Biochemist: The target is the ribonuclease P protein component from Actinomycetes: MLPSPQRISRGSEFTRTLRSGVRVNGSAVICYVADPCASTSPIGAEPVITYGGPRFGLIVSKSVGDAVCRHRVARRLRAAAAAVSDDCESQWSVVIRALPSAASTPTSELERQLRRAVGRARSRWSPTGMV

The starting design is a 74-residue minibinder: SMEYFIDINLFDKKAGMPHHLRWRLPSRPSKKEFERLSKMYLKQGIKALRREGFKVEEKNLELLSTKLVAHPAN

Here is the predicted structure of the unmutated complex.
Amino acid sequence: MLPSPQRISRGSEFTRTLRSGVRVNGSAVICYVADPCASTSPIGAEPVITYGGPRFGLIVSKSVGDAVCRHRVARRLRAAAAAVSDDCESQWSVVIRALPSAASTPTSELERQLRRAVGRARSRWSPTGMV
Amino acid sequence: SMEYFIDINLFDKKAGMPHHLRWRLPSRPSKKEFERLSKMYLKQGIKALRREGFKVEEKNLELLSTKLVAHPAN
Repeated sequence: MLPSPQRISRGSEFTRTLRSGVRVNGSAVICYVADPCASTSPIGAEPVITYGGPRFGLIVSKSVGDAVCRHRVARRLRAAAAAVSDDCESQWSVVIRALPSAASTPTSELERQLRRAVGRARSRWSPTGMV
Repeated sequence: SMEYFIDINLFDKKAGMPHHLRWRLPSRPSKKEFERLSKMYLKQGIKALRREGFKVEEKNLELLSTKLVAHPAN
């Protein structure tokens, strides 16, 4: 069972995702996916713990449309993010930037573009597993 | 240079909540070292969750994955 997506609540996490996340361009959205770097963590002693599943942030600027349009786009992106959250690693942070065409893009296509971005990010952040 | 981690993903069936735990390693482990550390870290991870205030019971925890992760360092 996969959890509902959480919201990025801290500005520094939002900025870090934009700065160091894998950027995947689509026609309606640009997605940034980050696997947190633990370079500041002490070696070996205690784990870094995250919980509650992947976190999502949205950027829906005035270039997308008026306030009603932007609210509608944001709502549809949150639904699409929830639909793809099962493909995300629970530690990931995802920022979704809406492009102007998002306003006229069906929700199913927004979901497809997000799923593509998650897949590309998995290749970048893919763990080296042990058999 | 590369940084190495062991990631343990657990699901608490009672709370309906996943937990992701990541340990930083000093170097890339061999297959045998990875297996040994993973078992040790799973036990330590449950204790660490309790220290953080999560009310976890081992019977309610499902192990989703244990992975060796490598990231480029900057």

How does it sit?

Structural biologist: All structures and outcomes here are computed, with no binding measured. The binder's second strand runs along the target, with Pro18, His20, Arg22 and Arg24 making backbone hydrogen bonds to target Gly52, Thr50, Val48 and Gly44. Its helix lies against target Glu46, Pro47 and Ile49, and its third strand reaches the target's C-terminal stretch.

Biochemist: Call the best design so far the template. What about lysine in place of its Glu52, a helix residue that grazes target Ile49?

Structural biologist: That variant ranks higher and becomes the template. Lys52 rests against target Ile49, and binder His20 gains contact with target Thr50. Lysine's longer hydrocarbon stem may suit the nonpolar isoleucine.

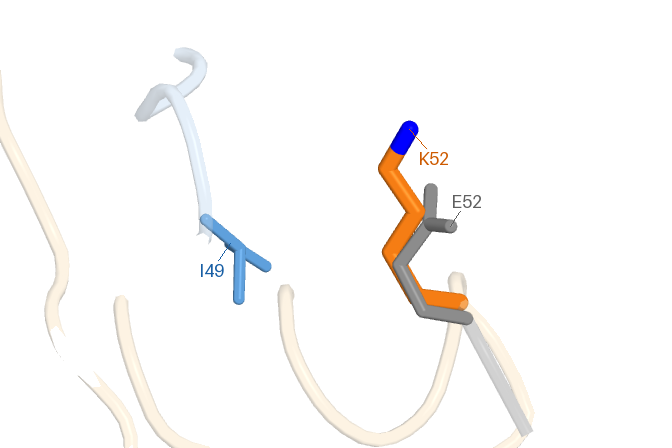
Lysine in place of Glu52 beside target Ile49, with the old side chain gray, the new one orange and the target blue. In every panel, a dashed line is a polar contact in that particular model; the discussion ignores those that don't recur across predictions.

Biochemist: And proline in place of Phe11, glutamate in place of Leu21 and histidine in place of Arg28? Phe11 has no steady partner, Leu21 touches target Pro47 and Ile49, and loop residue Arg28 meets target Met130.

Structural biologist: Together they are predicted to weaken binding greatly, and no reliable pose emerges. A charge on a nonpolar patch or a proline in the first strand could each be responsible.

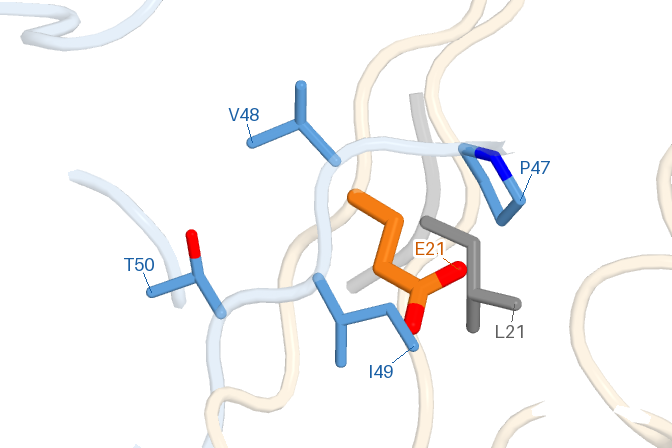
Glutamate in place of Leu21, overlaid on the template's pose near target Pro47, Val48, Ile49 and Thr50.

Biochemist: What of glutamine in place of Phe11, methionine in place of Arg22 and glutamate in place of Leu68? Arg22 forms a salt bridge with target Asp35, while Leu68 brushes target Pro127.

Structural biologist: This ranks far lower, with no dependable placement. Methionine cannot form that salt bridge, a plausible cause, though the swaps may share the blame.

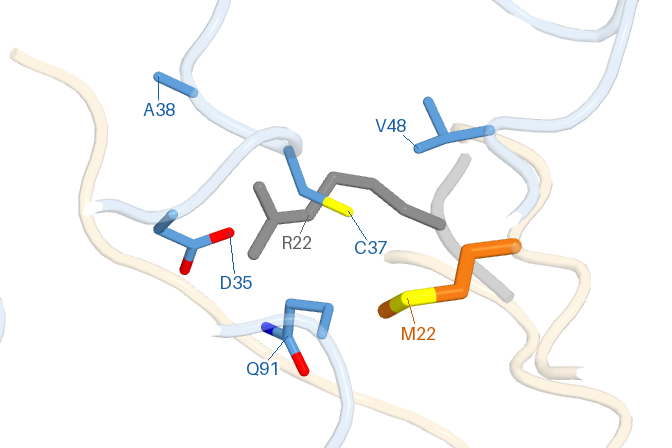
Methionine in place of Arg22, near target Asp35, Cys37 and Val48.

Biochemist: Suppose we have serine in place of Pro18, which lies against target Gly52 and Ser90, and valine in place of Leu49, which meets target Ile49 from the helix?

Structural biologist: The pair is expected to hurt badly. Ser18 keeps the backbone bond and adds a hydrogen bond to target Gly53, but Val49 scarcely reaches target Ile49. Lost packing at either site may outweigh the new bond.

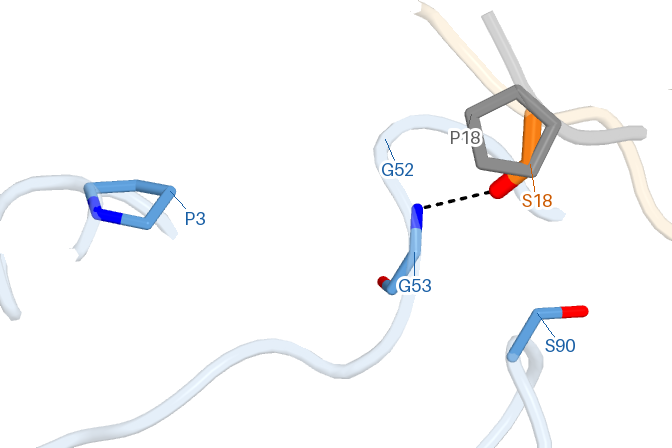
Serine in place of Pro18, near target Gly52, Gly53 and Ser90.

Biochemist: How about tyrosine in place of both Phe5 and His20? Phe5, on the first strand, touches target Ala38; His20 contacts target Thr50 and hydrogen-bonds to target Gln91.

Structural biologist: That ranks lower. Those contacts survive and Tyr20 also reaches target Ser90, while binder Lys52 leaves target Ile49. The contacts offer no clear explanation.

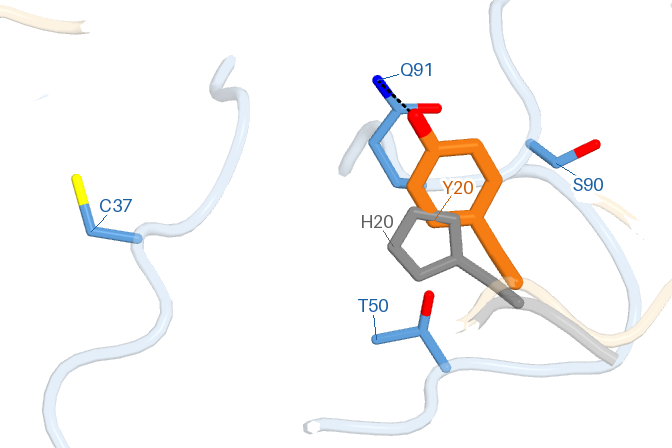
Tyrosine in place of His20, near target Thr50, Ser90 and Gln91.

Biochemist: Take glutamine in place of His20, phenylalanine in place of Ala70 and tryptophan in place of His71. On the third strand, Ala70 lacks a steady partner, while His71 hydrogen-bonds to target Asp35 and touches target Trp125.

Structural biologist: The set is predicted to be severely damaging. Gln20 lacks the hydrogen bond to target Gln91, Phe70 only skims the target's tail, and Trp71 trades both partners for target Ala38. Tryptophan may fit poorly beside the aspartate, but its effect isn't isolated.

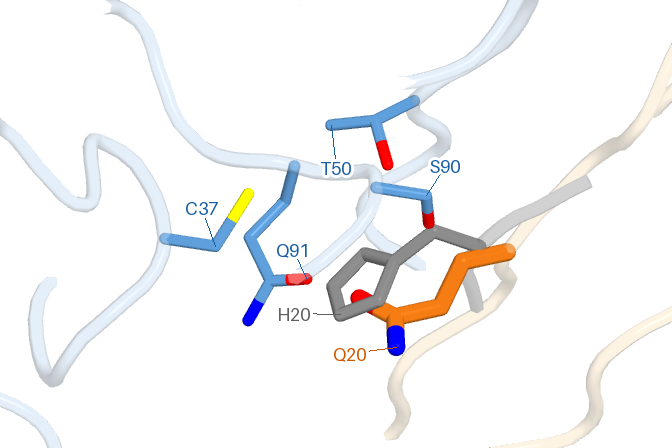
Glutamine in place of His20, near target Thr50, Ser90 and Gln91.

Biochemist: What about histidine in place of Gln44, on the helix, with glutamate in place of Leu68? The originals just brush target Ala45 and Pro127, respectively.

Structural biologist: The pair is predicted to be tolerated, and the template stays. His44 has no lasting contact, while Glu68 makes a backbone bond with target Thr128. Both positions seem peripheral.

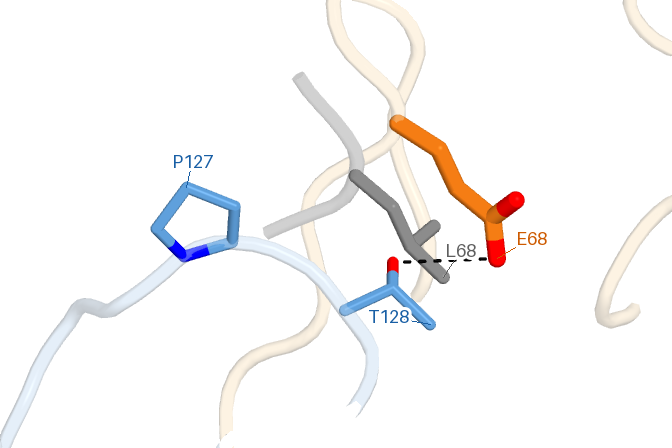
Glutamate in place of Leu68, near target Pro127 and Thr128.

Biochemist: And lysine in place of Arg51, the helix's salt-bridge partner for target Glu46, with arginine in place of His71, beside target Asp35 and Trp125?

Structural biologist: It ranks about level and isn't kept. Lys51 preserves its bridge, and Arg71 pairs with target Asp35 and bonds to target Pro36's backbone. Binder His20 loses its hydrogen bond to target Gln91, so gains and losses may cancel.

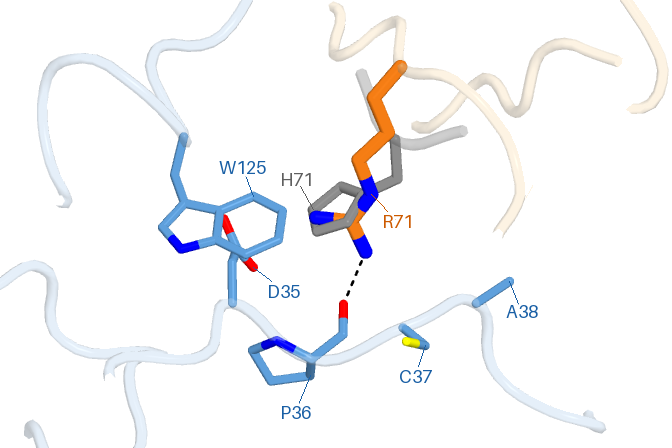
Arginine in place of His71, near target Asp35, Pro36 and Trp125.

Biochemist: What does arginine in place of Glu3 do? That first-strand residue leans on target Ser39.

Structural biologist: Predicted binding is essentially unchanged, so the template stands. Arg3 hydrogen-bonds to the backbone of target Ala38, apparently exchanging one modest contact for another.

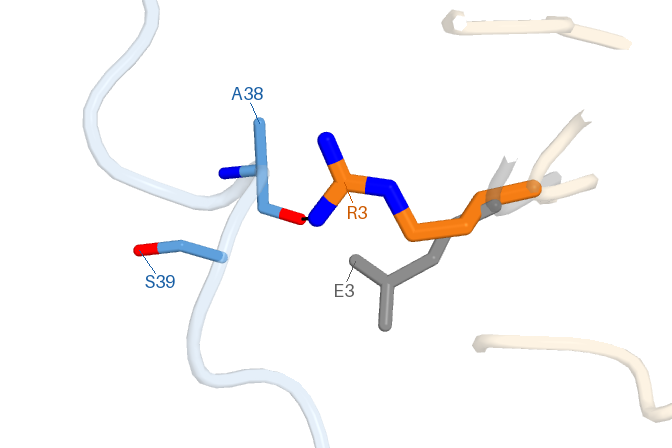
Arginine in place of Glu3, near target Ala38 and Ser39.

Biochemist: Then arginine in place of both Glu3, by target Ser39, and His71, by target Asp35 and Trp125?

Structural biologist: This is predicted to strengthen binding and becomes the template. Arg71 bridges to target Asp35, lies against target Trp125, and bonds to the backbone there and at target Ser126. Its long, charged side chain probably suits an acid with carbonyls nearby. Yet Arg3 has no steady contact, and neither swap helped in its earlier setting, so the credit belongs to the pair.

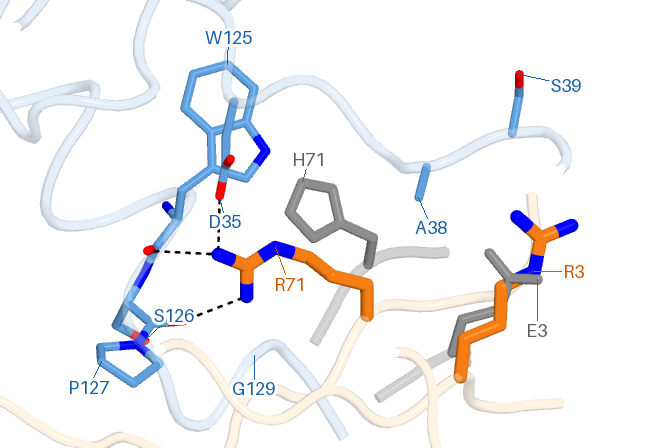
Arginine in place of both His71 and Glu3, near target Asp35, Ser39, Trp125 and Ser126.

Biochemist: How does aspartate in place of Asn9 fare? The asparagine, on the first strand, lightly touches target Ser90.

Structural biologist: It is expected to hurt. Asp9 hydrogen-bonds to that serine but sits near target Glu89, suggesting charge repulsion. Binder Arg22, Arg24 and Arg71 also lose bonds to the target's backbone.

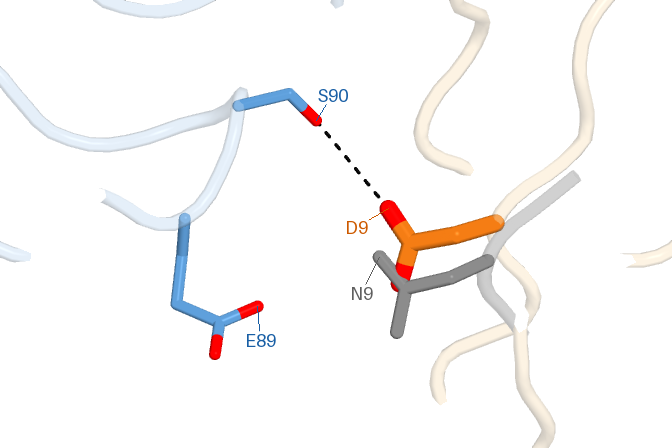
Aspartate in place of Asn9, near target Glu89 and Ser90.

Biochemist: And lysine in place of Pro18, which nestles against target Gly52?

Structural biologist: That is predicted to weaken binding. Lys18 retains the backbone bond but loses the packing, as serine did. Proline's compact, rigid ring probably fits this end of the strand better.

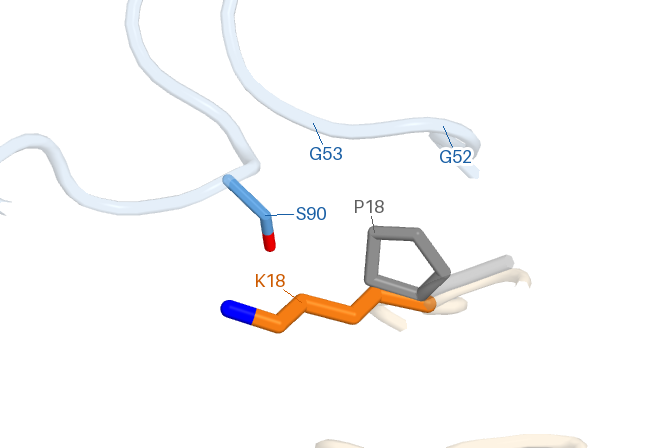
Lysine in place of Pro18, near target Gly52, Gly53 and Ser90.

Biochemist: Consider aspartate in place of Asn9, next to target Ser90, plus threonine in place of Ser30, a loop residue without a steady partner.

Structural biologist: The variant ranks lower. Asp9 only grazes the serine, Thr30 finds no partner, and binder Arg71 loses its bond to target Ser126. No close approach to target Glu89 appears here, so direct repulsion can't be the whole account of aspartate's apparent cost.

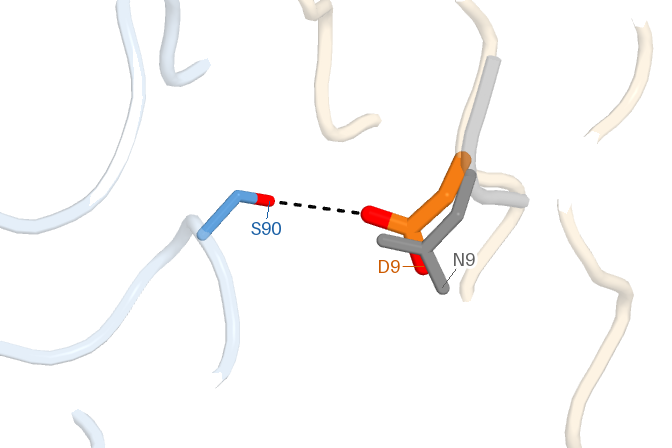
Aspartate in place of Asn9, beside target Ser90.

Biochemist: What about threonine in place of Ser30 alone?

Structural biologist: It is predicted to be tolerated, without displacing the template. Neither residue engages the target, which points to Asp9 as the liability in the previous pair.

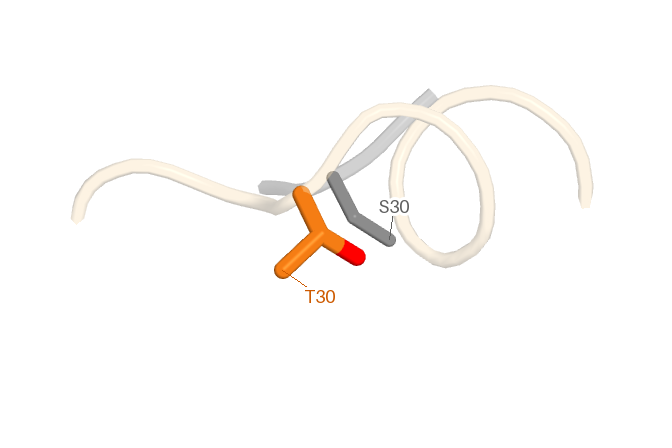
Threonine in place of Ser30, with no target residue close enough to draw.

Biochemist: Now phenylalanine in place of His19, proline in place of Glu58 and lysine in place of Leu64? His19 rests on target Tyr51; the others, in a loop and the third strand, make no steady contact.

Structural biologist: The combination is predicted to be advantageous and becomes the template. Phe19 stays on the tyrosine, while Pro58 and Lys64 remain off the interface. Binder Phe34 picks up target Val131, and binder Lys52 regains target Ile49 as Leu21 leaves it. A less polar ring may suit the tyrosine, though the other swaps could contribute through the fold.

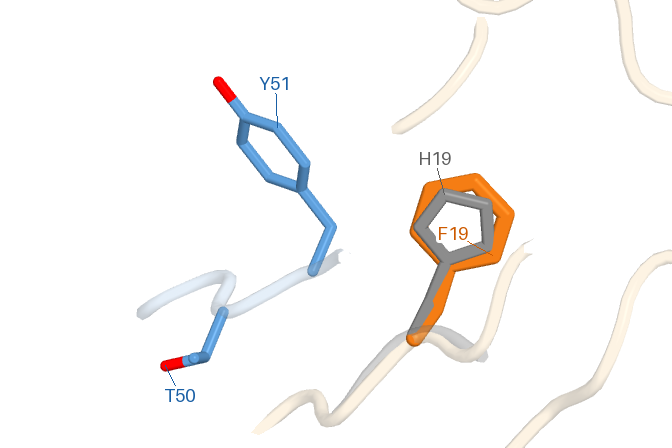
Phenylalanine in place of His19, near target Thr50 and Tyr51.

Biochemist: What of proline in place of Leu21, phenylalanine in place of Arg22 and glutamine in place of Ala48? Leu21 and the helix's Ala48 touch target Pro47, while Arg22 engages target Asp35 and Pro36.

Structural biologist: That ranks far lower. Pro21 only skims the target, and Gln48 touches target Pro47 and Ile49. Phe22 keeps the backbone bond to target Val48 and meets target Cys37 and Gln91, but the salt bridge is gone. That loss and proline's distortion of the strand are both plausible causes.

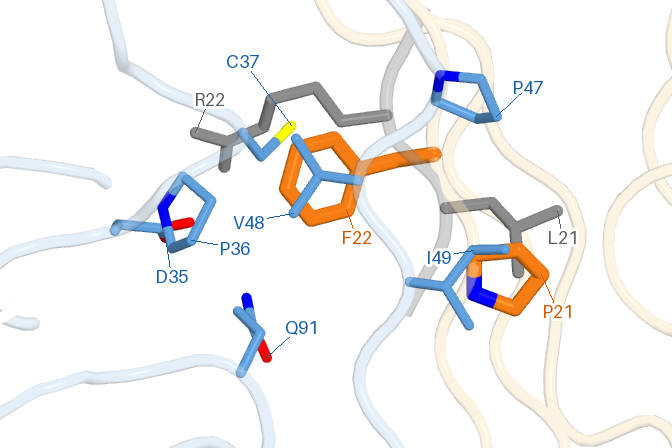
Phenylalanine in place of Arg22 and proline in place of Leu21, near target Asp35, Pro47, Val48 and Ile49.

Biochemist: Which design comes out best overall?

Structural biologist: The one carrying Arg3, Phe19, Lys52, Pro58, Lys64 and Arg71. It ranks far higher than the start, with a confidently predicted interface: SMRYFIDINLFDKKAGMPFHLRWRLPSRPSKKEFERLSKMYLKQGIKALRRKGFKVEPKNLELKSTKLVARPAN

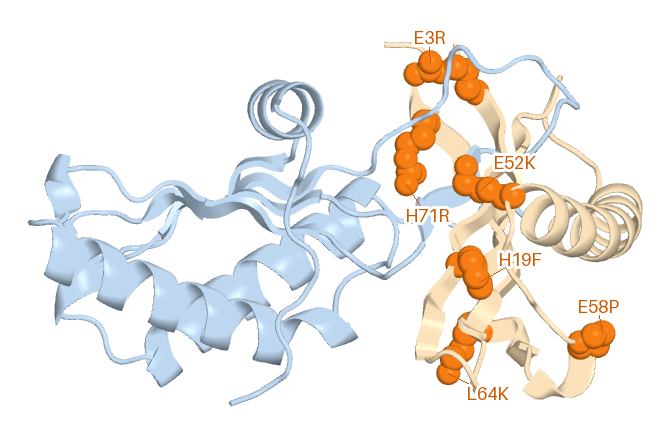
The final complex, with the target pale blue, the binder pale orange and side chains that differ from the start as orange spheres.

Biochemist: So what does this target want from a binder?

Structural biologist: The predictions favor a strand at binder positions 18 to 24 that pairs with the target's backbone, with proline at 18, an aromatic ring at 19, histidine at 20 and leucine at 21. Around it, they favor nonpolar cover for target Pro47, Ile49 and Tyr51, including binder Leu49 and the stem of Lys52. Arginines at binder positions 22 and 71 answer target Asp35, while positive side chains at 51 and 67 meet target Glu46 and Glu89.

They disfavor aspartate at binder position 9 and lysine at 18. On the less certain evidence of combined swaps, they also disfavor glutamate or proline at 21, an uncharged residue at 22, a shorter side chain at 49 and tryptophan at 71.